Edits to a nanobody designed against an Agromyces MmcQ/YjbR protein

The target was an MmcQ/YjbR family DNA-binding protein from Agromyces. The site was a largely helical surface, bordered by loops and strands, where acidic side chains lay among hydrophobic patches.

Target sequence: MAVIDDVQALGAELERSYHATVRGRLKFRVGQMVYVAFSLDQRVMGFAFPKEERAALVAGNPRKFQMPSDSDLRFNWVHADLVALEPAEARELVVDAWRMVVPAKISRAYDLAHPAGPQ

Starting nanobody (VHH): EVQLLESGGGEVQPGGSLRLSCAASGFTLSDFMNSWYRQAPGKQREWVSTILFSGRTYYAESVKGRFTISRDNAKNTLYLQMSSLRAEDTAVYYCAAFRKAGDGSNLISYWGQGTLVTVKP

Here is the predicted structure of the unmutated complex.
Amino acid sequence: MAVIDDVQALGAELERSYHATVRGRLKFRVGQMVYVAFSLDQRVMGFAFPKEERAALVAGNPRKFQMPSDSDLRFNWVHADLVALEPAEARELVVDAWRMVVPAKISRAYDLAHPAGPQ
Amino acid sequence: EVQLLESGGGEVQPGGSLRLSCAASGFTLSDFMNSWYRQAPGKQREWVSTILFSGRTYYAESVKGRFTISRDNAKNTLYLQMSSLRAEDTAVYYCAAFRKAGDGSNLISYWGQGTLVTVKP
Repeated sequence: MAVIDDVQALGAELERSYHATVRGRLKFRVGQMVYVAFSLDQRVMGFAFPKEERAALVAGNPRKFQMPSDSDLRFNWVHADLVALEPAEARELVVDAWRMVVPAKISRAYDLAHPAGPQ
Repeated sequence: EVQLLESGGGEVQPGGSLRLSCAASGFTLSDFMNSWYRQAPGKQREWVSTILFSGRTYYAESVKGRFTISRDNAKNTLYLQMSSLRAEDTAVYYCAAFRKAGDGSNLISYWGQGTLVTVKP
């Protein structure tokens, strides 16, 4: 069961990433792009995700994921219920959302510094 | 230049196993989110599984526990290990790769030509 504290540090630690608060809602940004945002009650995490894949993700995992609002359908964006996620799952979704908004060379440098296994 | 090539399809008895491969060329597969889709004759294309950058996987309910998606970054190849195959798994299987374009909300998508899996009665 994930909570905002499980992911909050990543929003400031990932390269080019910083926190912003807009009308009481925490957001993670790279430049002008928001790649993670939380609801006011901090139960819902919105995050960057390919819009062509999100309906399938939601349909296969409806307890975890929900479609965004109608006004956000044009963006690469999807919602997760944090309590339905494991903490590691929530952190992985945040890092992958960040990969969506940085150049590939930045995300590759992160992967080299955080290897998945031995070479 | 850019290509996804599926292989490993064939005929199998119910309860059998197959491993599908999808070799990528002209781009690095791990820079993309990767998915398997399938299409039975006369049916709409159906999502099967997705592997994220992190390696976290998601599956359609109909294949959970029977199919495993994986990626070998050194070989630039995506896999789908299928077990406990059933007649309803008969379809052409496609791999796909997705990435955000560098200018914002546009998505780059690459698709393979497919490999046929037939589960015999």

All structures and binding effects described here were predicted by computation, and none was measured. Residues are numbered sequentially along each chain, without an antibody numbering scheme. In each round a script edited the best design so far, called the template.

In the starting model, binder Ser35, Tyr37 and Thr50 hydrogen-bonded to target Glu53. The binder's CDR2 loop lay along the target helix bearing Glu89, Glu92, Asp96 and Arg99, while CDR3 reached target Pro50, Met100 and Ala104.

Round 1 tested Phe53→Gln/Arg56→Lys, and the prediction was, in short, much worse. Binder Phe53 had rested against target Asp96 and Arg99, and binder Arg56 had formed a salt bridge with target Glu92. The variant could not be placed reliably on the target. Losing the aromatic ring may have mattered, but the two edits were not separated.

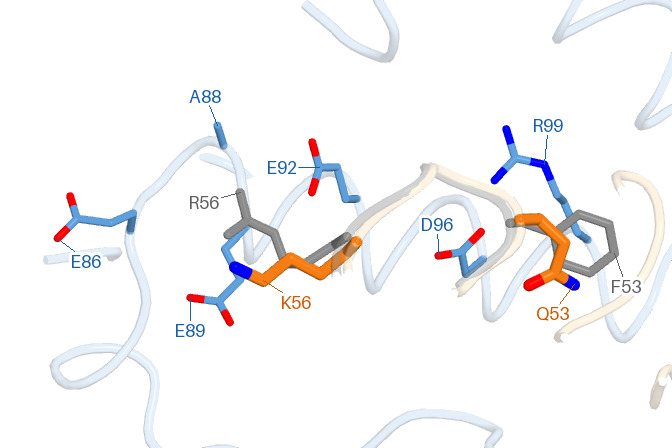
Phe53→Gln/Arg56→Lys near target Glu92, Asp96 and Arg99, with old side chains in gray, new ones in orange and target residues in blue. In every panel, a dashed line is a polar contact in that particular model; some don't hold up in repeat predictions, and the text doesn't count them.

In round 2, when the binder acquired Arg56→Ser/Lys100→Leu, the complex was predicted to be about as stable as before. Binder Ser56 replaced the salt bridge to target Glu92 with a hydrogen bond, while binder Leu100 kept the contact with target Met100 and added Asn76. Neither edit was carried forward.

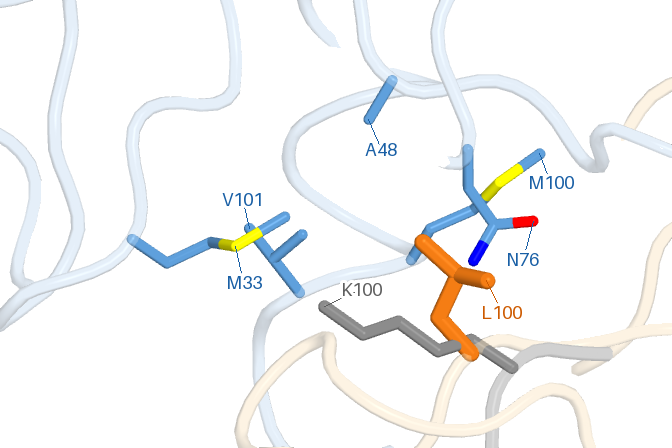
Lys100→Leu beside target Asn76, Met100 and Val101.

With Arg56→Asn/Ser105→Thr in place in round 3, modelled binding was about the same as for the template. Binder Asn56 hydrogen-bonded to target Glu92, and binder Thr105 met target Phe75. A neutral polar residue again seemed adequate at position 56 in this background, and the template was unchanged.

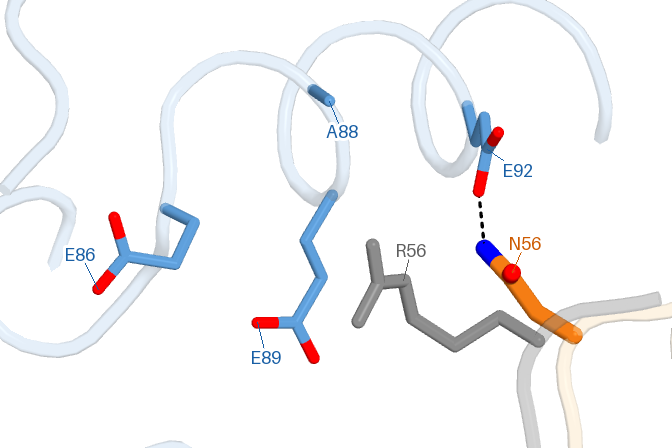
Arg56→Asn with target Glu89 and Glu92.

Following Leu52→Asp in round 4, the target was expected to be bound far more weakly. The leucine had lain against target Asp96, so the edit probably forced two carboxylates together. No dependable model of the complex emerged to confirm this.

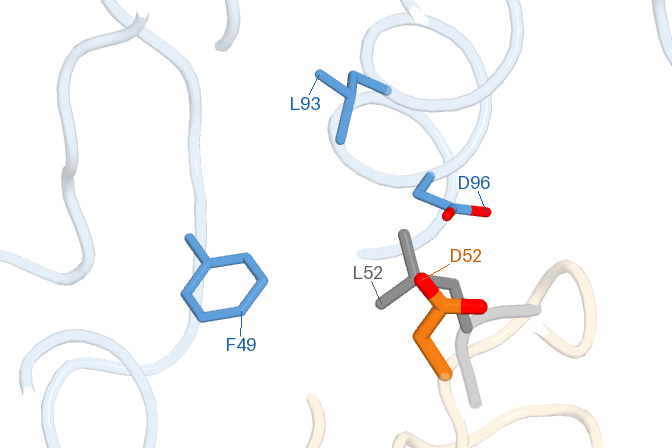
Leu52→Asp near target Phe49, Leu93 and Asp96.

Once Ser35→Lys/Leu52→Arg was in the sequence in round 5, predicted affinity was much lower. Long cations replaced the serine bonded to target Glu53 and the leucine touching target Asp96, and the binding geometry became uncertain. The charges were complementary, so the difficulty may have been bulk.

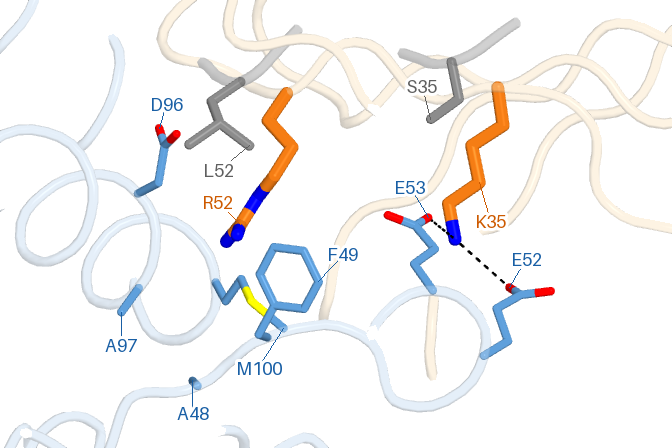
Ser35→Lys/Leu52→Arg with target Phe49, Glu53 and Asp96.

For Phe53→Leu/Tyr58→Ile in round 6, the computed verdict was much worse. Both edits removed rings from CDR2, including a tyrosine that had contacted target Leu57 and Phe65 and hydrogen-bonded to Glu89. Smaller aliphatic groups presumably could not cover the same surface, although no trustworthy structure was obtained.

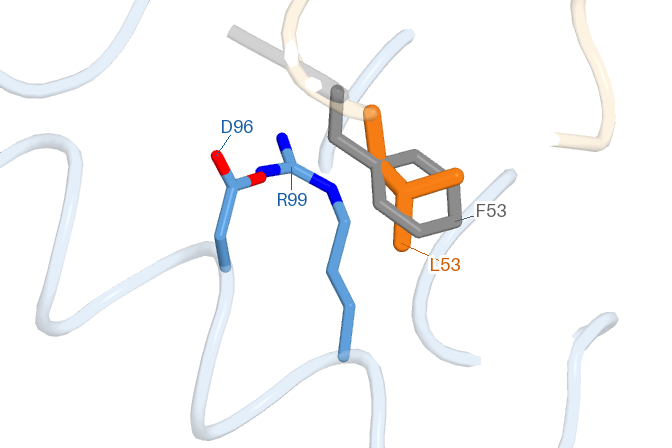
Phe53→Leu beside target Asp96 and Arg99.

When the binder acquired Ser54→Lys/Phe98→Lys in round 7, the modelled complex was about as stable as before. Binder Lys54 gave up the serine's hydrogen bonds to target Asp96 and paired with target Asp111, but also approached the positive target Arg99. Binder Lys98 formed a salt bridge with target Glu52. Gains and costs may have cancelled, and the starting design remained the template.

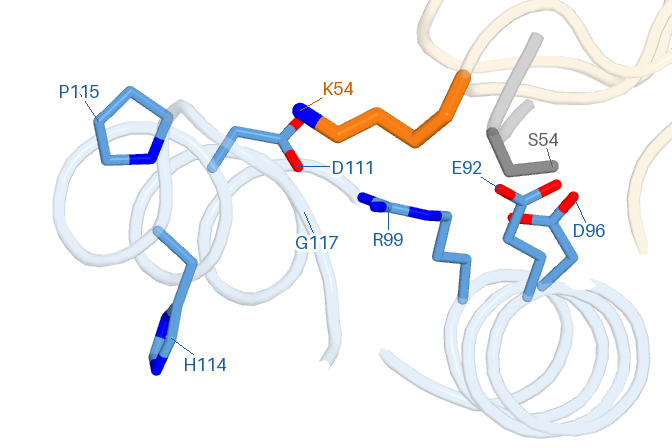
Ser54→Lys among target Asp96, Arg99 and Asp111.

With Lys100→Ala/Gly104→Leu in place in round 8, predicted binding was far stronger than for the template. In CDR3, Gly104 had only grazed target Asn76, whereas the leucine settled against target Ala48, Trp77 and Val101 and its backbone hydrogen-bonded to Asn76. Binder Ala100 still touched target Met100. Covering the hydrophobic patch was a plausible source of the gain, though neither edit was tested alone. Both entered the template.

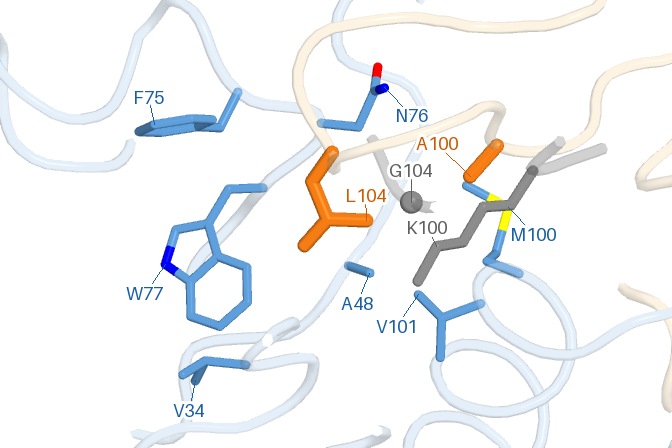
Lys100→Ala/Gly104→Leu near target Ala48, Asn76, Trp77 and Met100, with the old binder superimposed on the new pose.

Following Thr50→Arg in round 9, the target was predicted to be bound better than by the template. The threonine's hydrogen bond to target Glu53 gave way to packing against target Phe49 and a salt bridge with Asp96. Arginine appeared to suit this CDR2 position by offering both a long nonpolar stem and a charged tip. The edit was carried forward.

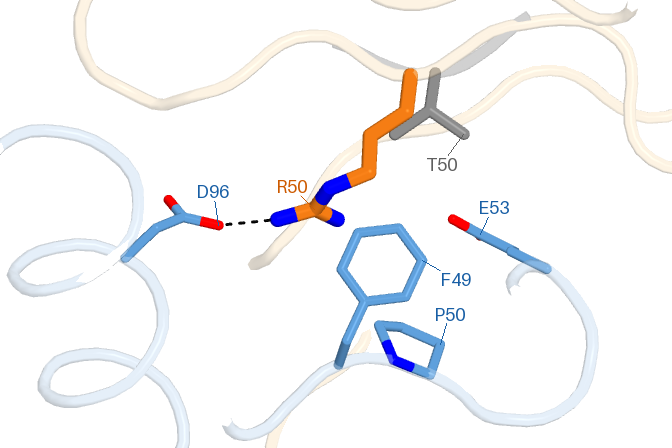
Thr50→Arg with target Phe49, Glu53 and Asp96.

Once Tyr58→Trp/Ser105→Phe was introduced in round 10, computed affinity fell sharply. Binder Trp58 touched target Phe49 and Leu57 but lacked the tyrosine's contacts with Phe65 and Leu93 and its hydrogen bond to Glu89. Binder Tyr37 also lost its bond to target Glu53. These losses apparently outweighed the new packing of binder Phe105 against target Arg74 and Phe75.

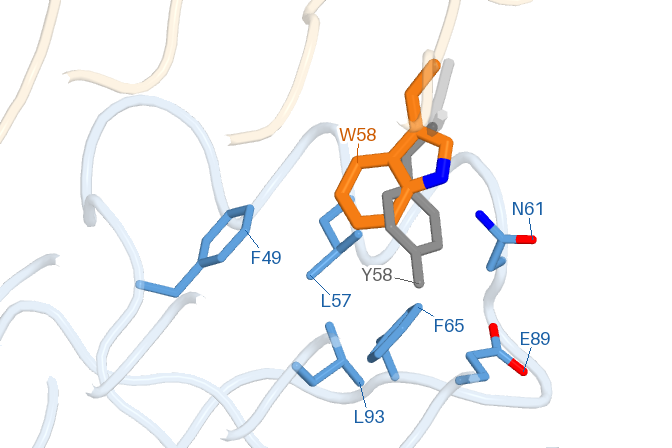
Tyr58→Trp among target Phe49, Leu57, Phe65 and Glu89.

Round 11 tested Arg56→Ser/Arg99→Lys, and the prediction, put briefly, was much worse. In this template binder Arg56 formed salt bridges with target Glu86 and Glu92, whereas serine offered only a hydrogen bond to Glu92. Binder Lys99 preserved the bonds to the backbone of target Arg99 and Val102. The contacts thus pointed to position 56, although the same serine had been tolerated in round 2 on an earlier template.

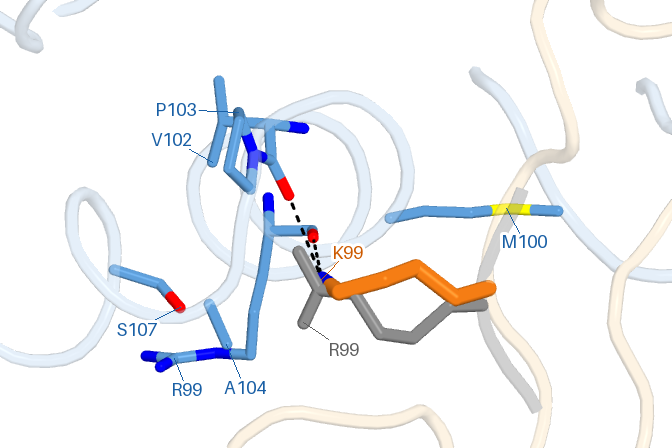
Binder Arg99→Lys near target Arg99, Val102, Pro103 and Ala104.

When the binder acquired Arg50→Thr/Asn106→Ser in round 12, the complex was expected to be far less stable. Binder Thr50 recovered its hydrogen bond to target Glu53 at the expense of the Phe49 contact and the Asp96 salt bridge. Binder Ser106 made a backbone hydrogen bond to target Asn76. The decline agreed with round 9, but the serine could have contributed.

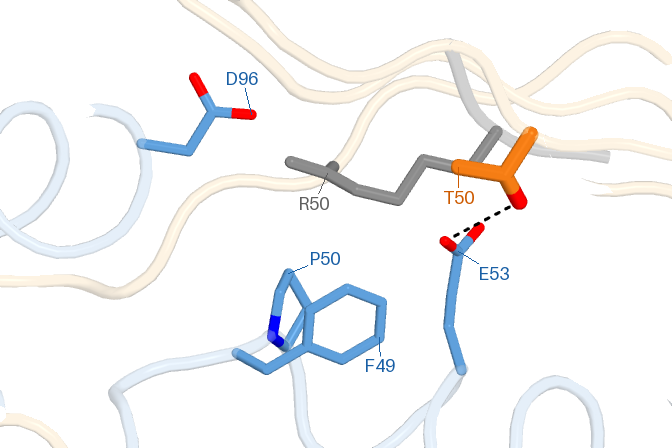
Arg50→Thr with target Phe49, Glu53 and Asp96.

With Arg50→Ser/Leu52→Tyr in place in round 13, modelled binding was much weaker than for the template. Binder Ser50 bonded to target Glu53, and binder Tyr52 lay against target Phe49 and Asp96. The ring thus reached the arginine's former partners, but without a positive charge, which may explain why it did not compensate.

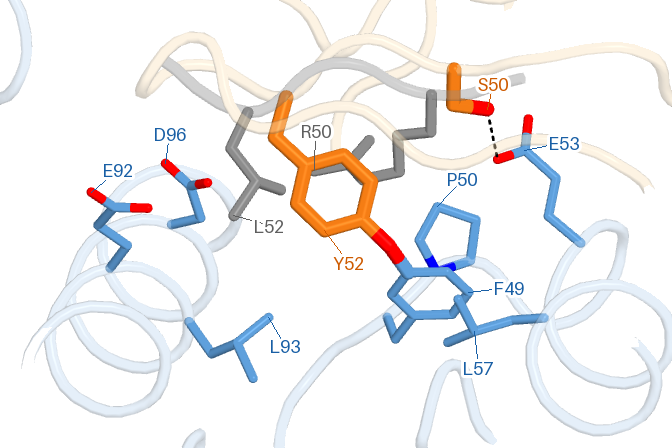
Arg50→Ser/Leu52→Tyr near target Phe49, Glu53, Leu93 and Asp96.

Following Arg50→Ser/Gly102→Lys in round 14, the target was predicted to be bound far less well. Binder position 102 only brushed target Met33, whether as glycine or lysine. The likelier cause was again the loss of the arginine's contacts with target Phe49 and Asp96.

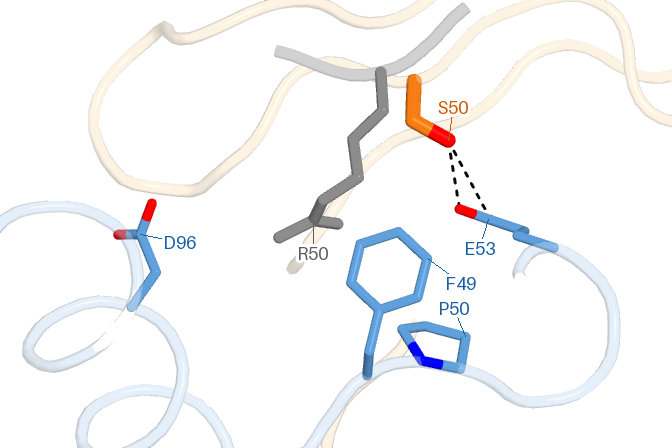
Arg50→Ser beside target Phe49, Glu53 and Asp96.

Once Ser35→Asp was in the sequence in round 15, expected affinity was much lower. This CDR1 serine had hydrogen-bonded to target Glu53, which an aspartate would probably repel. As with the lysine variant in round 5, no reliable arrangement of the complex was found, suggesting a need for a small, neutral residue.

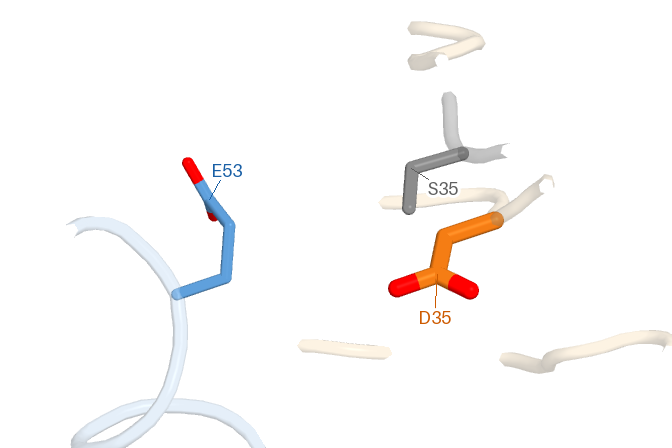
Ser35→Asp next to target Glu53.

For Phe53→Leu/Leu104→Lys in round 16, the computed result was, in short, far worse. Binder Leu53 still touched target Arg99 but lost the ring's contacts with Asp111 and Ala116. Binder Lys104 retained the backbone bonds to target Asn76, yet lost contact with Ala48 and brought a charge beside Phe75 and Trp77. Either change could have been costly.

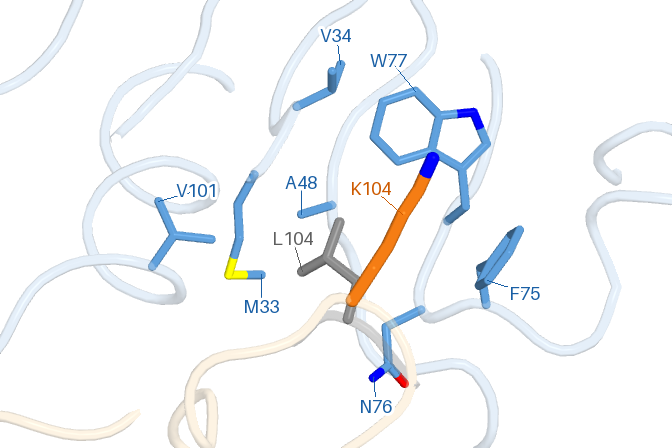
Leu104→Lys among target Ala48, Phe75, Asn76 and Trp77.

When the binder acquired Phe98→Lys/Arg99→Lys in round 17, the complex was predicted to be more stable. Binder Phe98 had made little contact in this template, whereas Lys98 lay against target Pro50 and formed a salt bridge with Glu52. Binder Lys99 kept the hydrogen bonds to the target backbone and shifted its packing from target Ala104 to Pro103. The new charge pair was a plausible explanation, though neither edit was isolated. Both were carried forward.

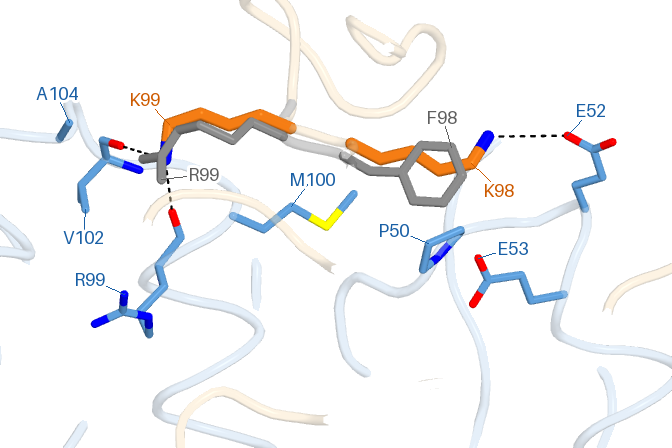
Binder Phe98→Lys/Arg99→Lys with target Pro50, Glu52, Arg99 and Val102.

With Leu52→Arg/Arg56→Ser in place in round 18, predicted binding was far weaker than for the template. Binder Arg52 gained salt bridges to target Glu92 and Asp96, while the bridge from position 56 became a hydrogen bond. Bonds from binder Ser30 to target Arg99 and from binder Trp47 to target Glu53 also disappeared. The contacts did not clearly explain so large a decline, and the edits were discarded.

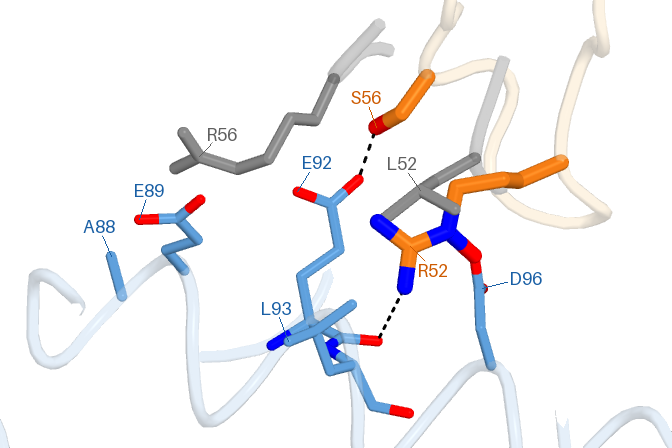
Leu52→Arg/Arg56→Ser near target Glu89, Glu92, Leu93 and Asp96.

The best design was the template from round 17, which carried Thr50→Arg/Phe98→Lys/Arg99→Lys/Lys100→Ala/Gly104→Leu. It was predicted to bind far better than the starting nanobody, and its interface was modelled with confidence.

Final sequence: EVQLLESGGGEVQPGGSLRLSCAASGFTLSDFMNSWYRQAPGKQREWVSRILFSGRTYYAESVKGRFTISRDNAKNTLYLQMSSLRAEDTAVYYCAAKKAAGDLSNLISYWGQGTLVTVKP

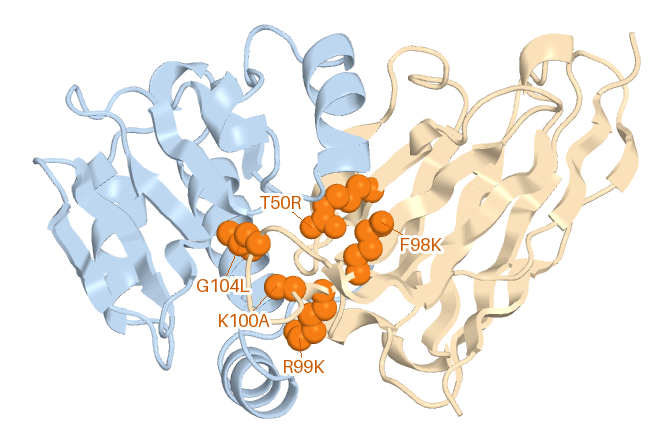
The whole final complex, with the target in pale blue, the binder in pale orange and the side chains that differ from the start as orange spheres.

Overall, the predictions favored a binder that combined hydrophobic packing with precisely placed positive charges. In CDR3 this meant leucine at position 104, against target Ala48 and Trp77, together with alanine at 100. It also meant lysines at binder positions 98 and 99, facing target Glu52 and the target backbone, respectively. In CDR2, arginine at position 50, spanning target Phe49 and Asp96, had the most direct support. The favored designs also kept leucine at 52, phenylalanine at 53, tyrosine at 58 and arginine at 56, the last appearing more important in later templates. Target Glu53 was best served by neutral hydrogen-bond donors such as binder Ser35 and Tyr37.

The predictions disfavored aspartate at binder positions 35 and 52, where it faced target carboxylates. On the less direct evidence of paired edits, they also disfavored replacing the CDR2 aromatic residues, putting a charge at 104, or placing long cations at 35 or 52. Even on this acidic surface, additional salt bridges did not guarantee stronger predicted binding.